Student: The target is a WG repeat-containing protein from the Terrabacteria group.

Target sequence: MVTMLFTFNEKGLIDTVYTDSRGRIVDDKIVPTPWQGRFWNYAEHSGMLVPLDGEVAWLLPDSIKPYWRGHITKIDYEFAQ

Starting antibody Fv, numbered sequentially along each chain: VH: QVQLVQSGAEVKKPGSSVKVSCKASGGSVRYIIISWVRQAPGQGLEWMGWIMAFARLTNYAQKFQGRVIITADESSNTAYMELNSLKSEDTAVYYCAKIRLNYSSGSSYFQSINFNIWGQGTMVTVSS VL: DIVLTQTPLSLPVSLGDQASISCRSSQSLLDSNGNSYLHWYLQKPGQSPKLLIYKASNRASGVPDRFSGSGSGTDFTLKISRVEAEDLGVYFCSQNGLFPPGTFGAGTKLELK

Modelled complex:
Amino acid sequence: MVTMLFTFNEKGLIDTVYTDSRGRIVDDKIVPTPWQGRFWNYAEHSGMLVPLDGEVAWLLPDSIKPYWRGHITKIDYEFAQ
Amino acid sequence: QVQLVQSGAEVKKPGSSVKVSCKASGGSVRYIIISWVRQAPGQGLEWMGWIMAFARLTNYAQKFQGRVIITADESSNTAYMELNSLKSEDTAVYYCAKIRLNYSSGSSYFQSINFNIWGQGTMVTVSS
Amino acid sequence: DIVLTQTPLSLPVSLGDQASISCRSSQSLLDSNGNSYLHWYLQKPGQSPKLLIYKASNRASGVPDRFSGSGSGTDFTLKISRVEAEDLGVYFCSQNGLFPPGTFGAGTKLELK
């Protein structure tokens, strides 16, 4: 069982995500590890609100270790025909 | 190595509030989990709450829910604990402490913790 | 709530004695992998608590090997093979989680006779 916790900003958009168990690859093994993400800077694009900024991290025993932070500068959509 | 240094002693009147600071060095408050624990004179330890600043997530002991506010300021690398509506029984030494997770793979969905680094403590006296 | 009961509450010793402190939990602290999530702290006079033993038997960094922890499930023991002056103070057992809140034992004061 995996527990997920979400928080929402004042506009009701996802602010943060925490899970107590996410697969992390360590020496070719999957090790369940606590994980968290943070998303901000929402912008409207083609009728959808998307977060342009995000950061994700592992919760290691002694510290939170970010492994990705990004900023989206371009969004393209493909529509099914 | 993370170190935690707390603000100085305070004397407060009943009904007032106190805000204790906990400045981190050797690590960022954004990337550690800080807990607050208090100890009344001659008594044991009582957990108050923690903050996970990266996730903007706090958890408070039921006893303090509604009276305690725990925050973190990344620019000053400092965590704060504010306790409102003070009573004489709130006279205690207040500690901040860094949480260490004690997980093992695949077994538990909520993690056991311990407090591996402690601040020096802040005496708060509530006199009536 | 989980209740941790420490005995004795006061333990008078002479330097060089062996000391033994008990902690009993009202509920099992054993997980499905065999780990017992009980921790020990030492608070020397005028100082903050410091982590001594984690997960029943693991010494924290810098803790001398004269300290040993044992036990599993509900019954736990901290032993000091030869008490030194720097070991005097109050010993607390604890069990804590991110969710829900944790508990501490009442403490055992290790003091000179």

Tutor: The structures and effects we discuss are all computed predictions, with no binding measurements behind them.

Student: In the first trial, imagine the starting design, our reference, with heavy-chain R30N/F54T/L101F. How does its affinity compare?

Tutor: It is predicted to be lower. In the reference, heavy-chain R30 forms a salt bridge with target E55, and heavy-chain F54 rests against target E55, A57 and I64. Heavy-chain L101 touches target L59 and shares a backbone hydrogen bond with target P61. The variant has no reliable placement, so its contacts cannot tell us which mutation matters.

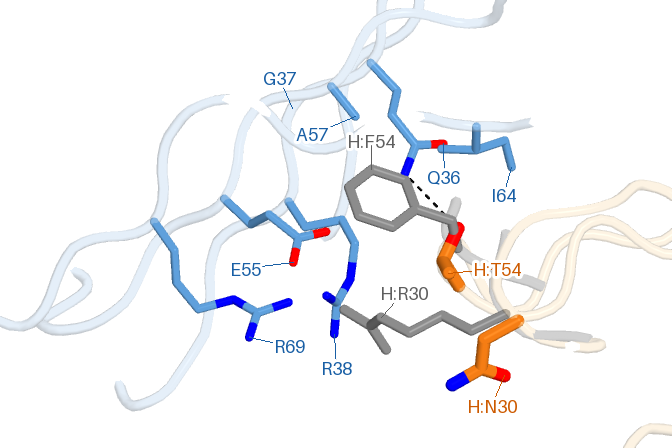
Heavy-chain F54T and R30N near target E55, A57 and I64, with old side chains gray, new ones orange and target residues blue. Here and below, any dashes link polar atoms that lie close in one sampled model; the description keeps to bonds found in a majority of the models.

Student: Is the heavy-chain R30H/Y31W/F54L variant a stronger or weaker binder than the reference?

Tutor: Weaker, by prediction. Heavy-chain Y31 originally lies against target I64 and P66, pairs backbones with I64 and hydrogen-bonds to target R69. Tryptophan adds bulk there, while the other mutations remove a dependable positive charge and an aromatic ring. Any of these could hurt, but the new pose is too uncertain to interpret.

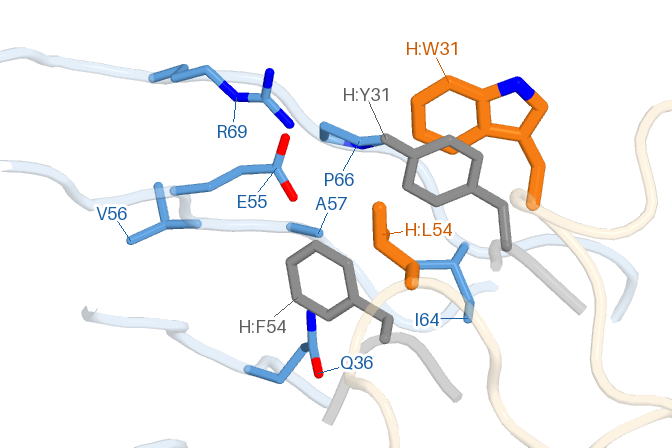
Heavy-chain F54L and Y31W near target E55, I64, P66 and R69.

Student: Is heavy-chain F54Y/Q111I with light-chain F99W harmful or helpful to the complex?

Tutor: Helpful in the model, so this becomes the reference. Heavy-chain Y54 keeps the old ring's contacts, adds target Q36, R38 and P66, and hydrogen-bonds to target E55. Heavy-chain I111 retains target P34 and adds D20, although heavy-chain R56 stops pressing against target R38. Light-chain W99 covers target L5 and Y18 as phenylalanine does. Broader packing may explain the gain, but no mutation can take sole credit.

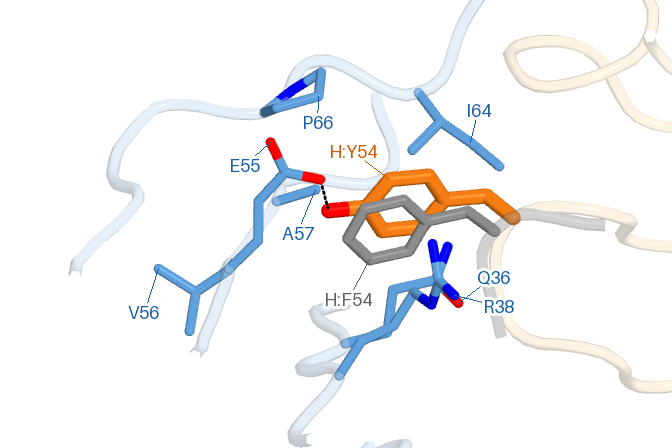
Heavy-chain F54Y among target Q36, R38, E55, A57, I64 and P66.

Student: Suppose the next trial adds heavy-chain I32Y/S105W/I111S. What happens to affinity?

Tutor: Predicted affinity falls below the reference. Heavy-chain Y32 meets target S63, where isoleucine only grazes target D62. Heavy-chain W105 turns a glancing contact with target V31 into packing across K29, V31 and P32, plus a hydrogen bond to the target I30 backbone. Heavy-chain S111, however, loses target D20 and P34, which heavy-chain F110 picks up. Extra contacts do not guarantee an improvement.

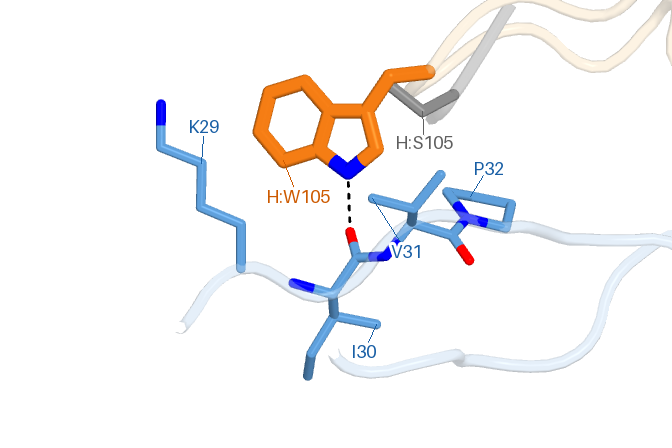
Heavy-chain S105W beside target K29, I30, V31 and P32.

Student: Does heavy-chain A55S make a stronger or weaker binder?

Tutor: A stronger one, as predicted here, and it is carried forward. The residue keeps its backbone hydrogen bond to target T16, and alanine's simple contact with target Q36 becomes a hydrogen bond. A small hydroxyl seems well suited to that amide. Elsewhere, heavy-chain I33 gains target L59, light-chain W99 hydrogen-bonds to target D20, and heavy-chain Y54 loses target P66.

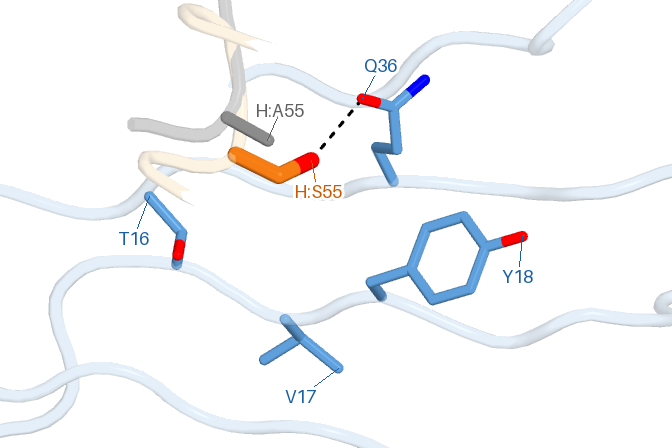
Heavy-chain A55S near target T16 and Q36.

Student: Does light-chain W99V harm or help the complex?

Tutor: It is predicted to harm it greatly. Tryptophan lies against target L5 and Y18 and hydrogen-bonds to target D20, whereas valine makes no lasting contact. Several heavy-chain contacts also rearrange. Valine is probably too short to reach this patch, so being hydrophobic is not enough.

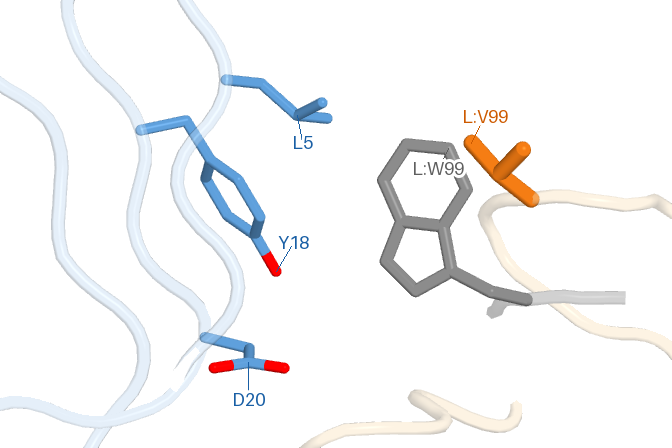
Light-chain W99V beside target L5, Y18 and D20.

Student: Picture the reference with heavy-chain Y31L/S55P/I99F. How does affinity compare?

Tutor: It is expected to be far lower. Leucine removes the ring lying on target I64 and P66. Proline lacks both a backbone NH and the hydroxyl that bonds to target Q36, and phenylalanine enlarges a residue that only brushes target P61. These are just possible causes, since the variant cannot be placed with confidence.

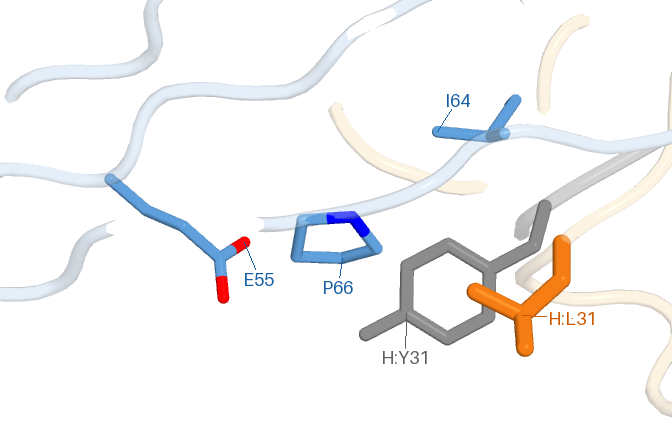
Heavy-chain Y31L near target E55, I64 and P66.

Student: Is the heavy-chain S55D variant stronger or weaker?

Tutor: Much weaker in the prediction. Aspartate still hydrogen-bonds to target Q36 and sits against target T16 and R38, but the backbone bond to T16 is gone. Heavy-chain Y31, I33 and M52 also lose packing with target I64, L59 and Y18, respectively. The larger, charged side chain may unsettle the fit despite the nearby arginine.

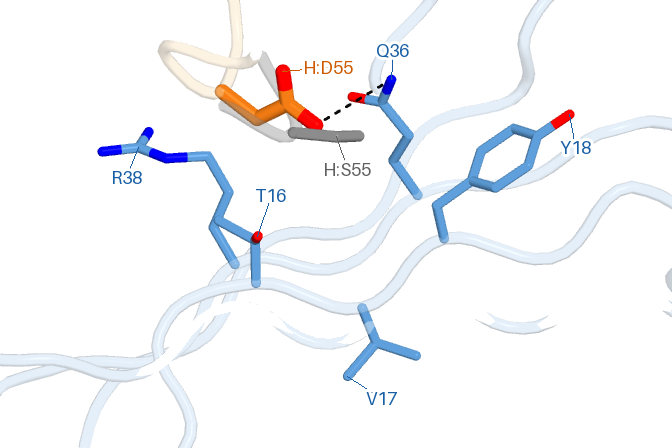
Heavy-chain S55D among target T16, Q36 and R38.

Student: Is heavy-chain Y54I/L57Y/R100L harmful or helpful?

Tutor: Very harmful, according to the model. Heavy-chain I54 keeps only target I64 from the ring's broad packing, and trades the hydrogen bond to target E55 for a backbone bond to R38. Heavy-chain Y57 adds target L5 to its Y18 contact. Heavy-chain L100 touches target P61 and D62 but cannot form arginine's salt bridge. The missing ring is a plausible cause, though it is not isolated.

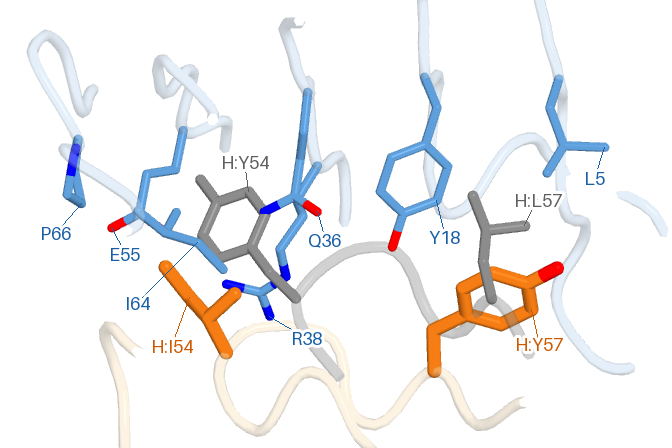
Heavy-chain Y54I and L57Y near target L5, Y18, R38 and I64.

Student: Imagine heavy-chain Y31R/Y54F with light-chain N96Q. Where does affinity stand?

Tutor: Higher by prediction, making this the new reference. Heavy-chain R31 gives up tyrosine's packing but preserves the backbone bond with target I64. Heavy-chain F54 loses the hydrogen bond to target E55 yet extends its packing to target V56 and P66. Light-chain residue 96 has no persistent target contact before or after. Heavy-chain S55 loses its backbone bond to target T16, so that bond appears dispensable. Which mutation drives the gain is unresolved.

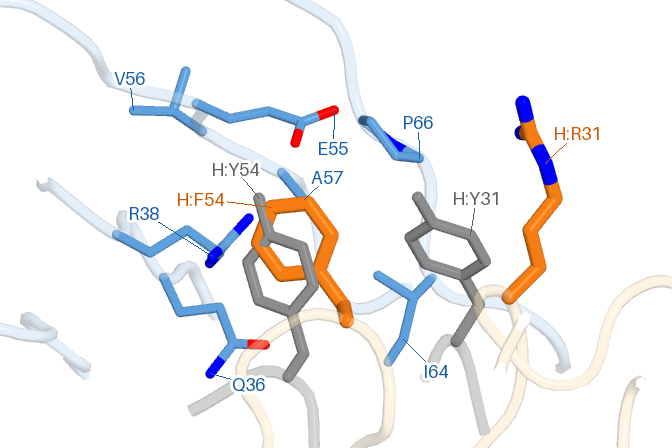
Heavy-chain Y54F and Y31R near target E55, V56, I64 and P66.

Student: Is heavy-chain Y109G stronger or weaker than that reference?

Tutor: Neither: predicted binding is about on par, and the reference stays. Tyrosine contacts target D20 and S21 and hydrogen-bonds to the D20 backbone, while glycine merely skims target M1 and D20. The ring's contacts apparently bring little net benefit.

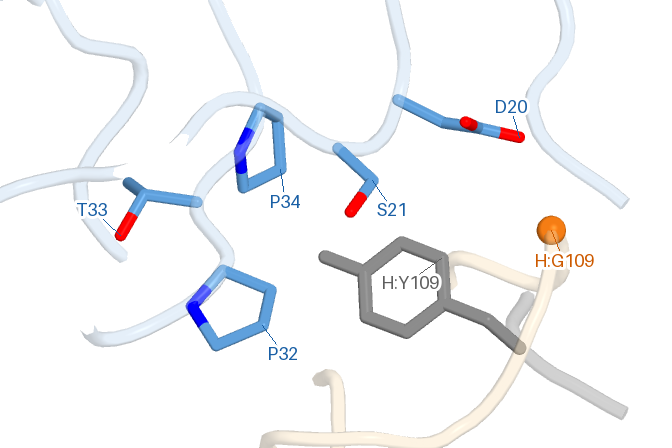
Heavy-chain Y109G near target D20 and S21.

Student: Does heavy-chain R31W/F54W/L101D help or harm?

Tutor: It does severe harm in the model, leaving no trustworthy pose. The tryptophans may crowd the area around target I64, which both old residues contact. Aspartate puts a charge where leucine meets the nonpolar target L59 and P61, and burying a charge is usually costly. The trial cannot separate these effects.

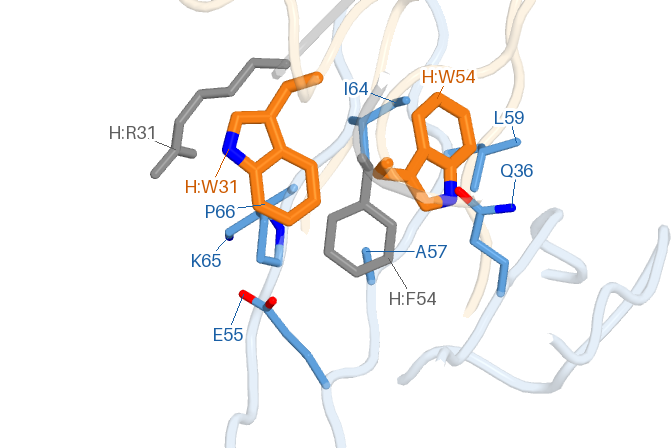
Heavy-chain F54W and R31W, overlaid on the earlier design's pose, near target E55, A57, I64 and P66.

Student: How would affinity compare with heavy-chain F54S/S55N/L57V?

Tutor: Computed affinity is far lower. Heavy-chain S54 replaces the ring's whole packing surface with a hydrogen bond to target Q36. Heavy-chain N55 keeps its own bond to that glutamine and reaches target R38, while heavy-chain residue 57 shifts from target L5 to T16. Losing the ring again looks costly, though its neighbors may contribute.

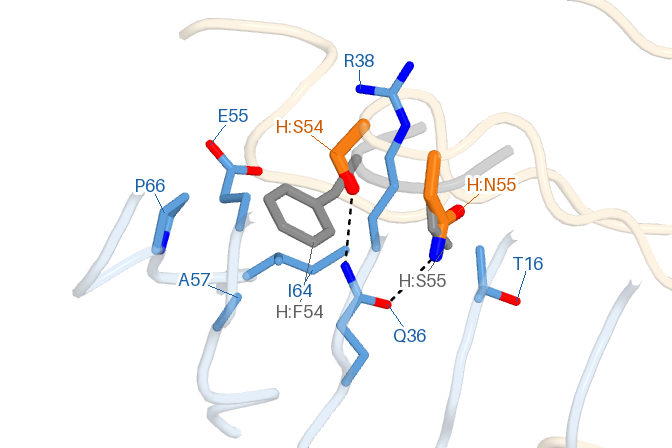
Heavy-chain F54S and S55N near target T16, Q36, R38 and I64.

Student: Is heavy-chain I99F/S107G/Y109W a stronger or weaker binder?

Tutor: Far weaker, the prediction says. Heavy-chain residue 99 still only brushes target P61, and heavy-chain residue 107 remains without a stable contact. Heavy-chain W109 loses tyrosine's hold on target D20 and S21, but so does glycine without penalty. The contacts do not explain this drop.

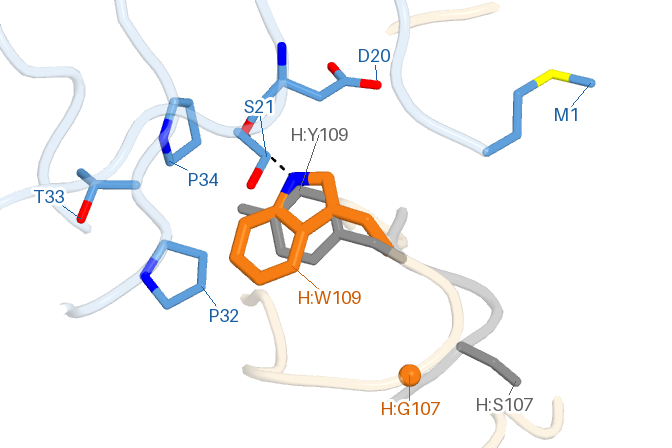
Heavy-chain Y109W and S107G near target M1, D20 and S21.

Student: Is heavy-chain I113Y harmful or helpful?

Tutor: Neither; it is modelled as roughly neutral and is not kept. Neither side chain engages the target consistently. Heavy-chain R100 loses its salt bridge with target D62, which suggests that this bridge is not essential.

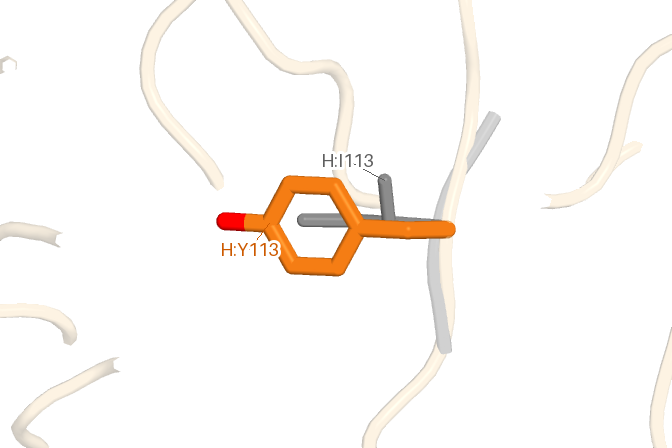
Heavy-chain I113Y, with no target residue near enough to show.

Student: Imagine changing only heavy-chain L57E. How does affinity compare?

Tutor: It is predicted to be lower than the reference. Glutamate exchanges leucine's contact with target L5 for a hydrogen bond to target Q36. Meanwhile, heavy-chain F54 loses target Q36, and heavy-chain I111 trades target D20 for Y18. The new polar bond probably fails to repay the lost packing.

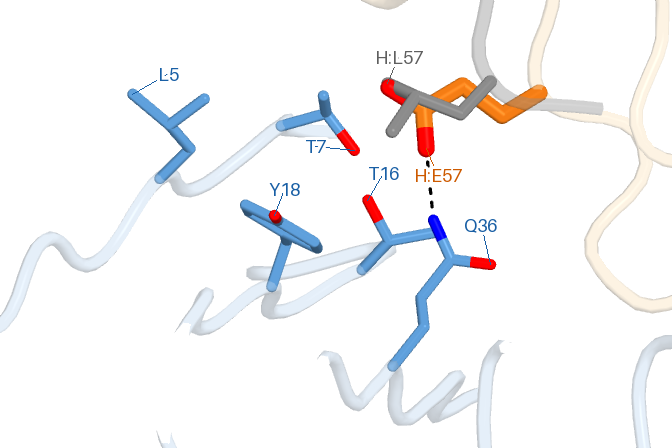
Heavy-chain L57E near target L5, Y18 and Q36.

Student: Which design comes out best overall?

Tutor: The one carrying heavy-chain Y31R/A55S/Q111I and light-chain N96Q/F99W, with heavy-chain position 54 back to phenylalanine. It is predicted to bind far better than the start, with moderate confidence in its interface.

Final sequence: VH: QVQLVQSGAEVKKPGSSVKVSCKASGGSVRRIIISWVRQAPGQGLEWMGWIMAFSRLTNYAQKFQGRVIITADESSNTAYMELNSLKSEDTAVYYCAKIRLNYSSGSSYFISINFNIWGQGTMVTVSS VL: DIVLTQTPLSLPVSLGDQASISCRSSQSLLDSNGNSYLHWYLQKPGQSPKLLIYKASNRASGVPDRFSGSGSGTDFTLKISRVEAEDLGVYFCSQQGLWPPGTFGAGTKLELK

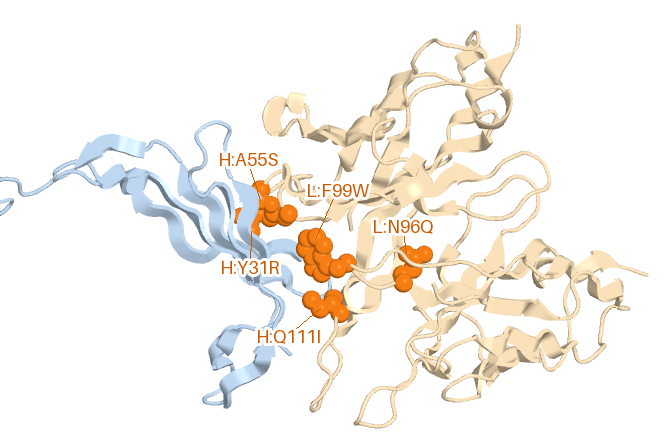
The final complex, with the target pale blue, the binder pale orange and side chains that differ from the start as orange spheres.

Student: What does this target want from a binder?

Tutor: The predictions favor phenylalanine or tyrosine at heavy-chain 54, spread over target Q36, R38, E55, A57 and I64, although that evidence comes from combined mutations. Single mutations support a small hydrogen-bonding serine at heavy-chain 55 for target Q36, a nonpolar leucine at heavy-chain 57 for target L5, and a large aromatic at light-chain 99 for target L5 and Y18.

The favored design also keeps backbone bonds from heavy-chain R31 and L101 to target I64 and P61, respectively. Heavy-chain Y103 and I111 lie against target P34, and heavy-chain K98, R100 and N116 offer positive or polar partners to target D62.

The predictions argue against acidic residues at heavy-chain 55 or 57, a short side chain at light-chain 99 and, less directly, removing the ring at heavy-chain 54. They favor preserving this packing over trading it for new contacts elsewhere.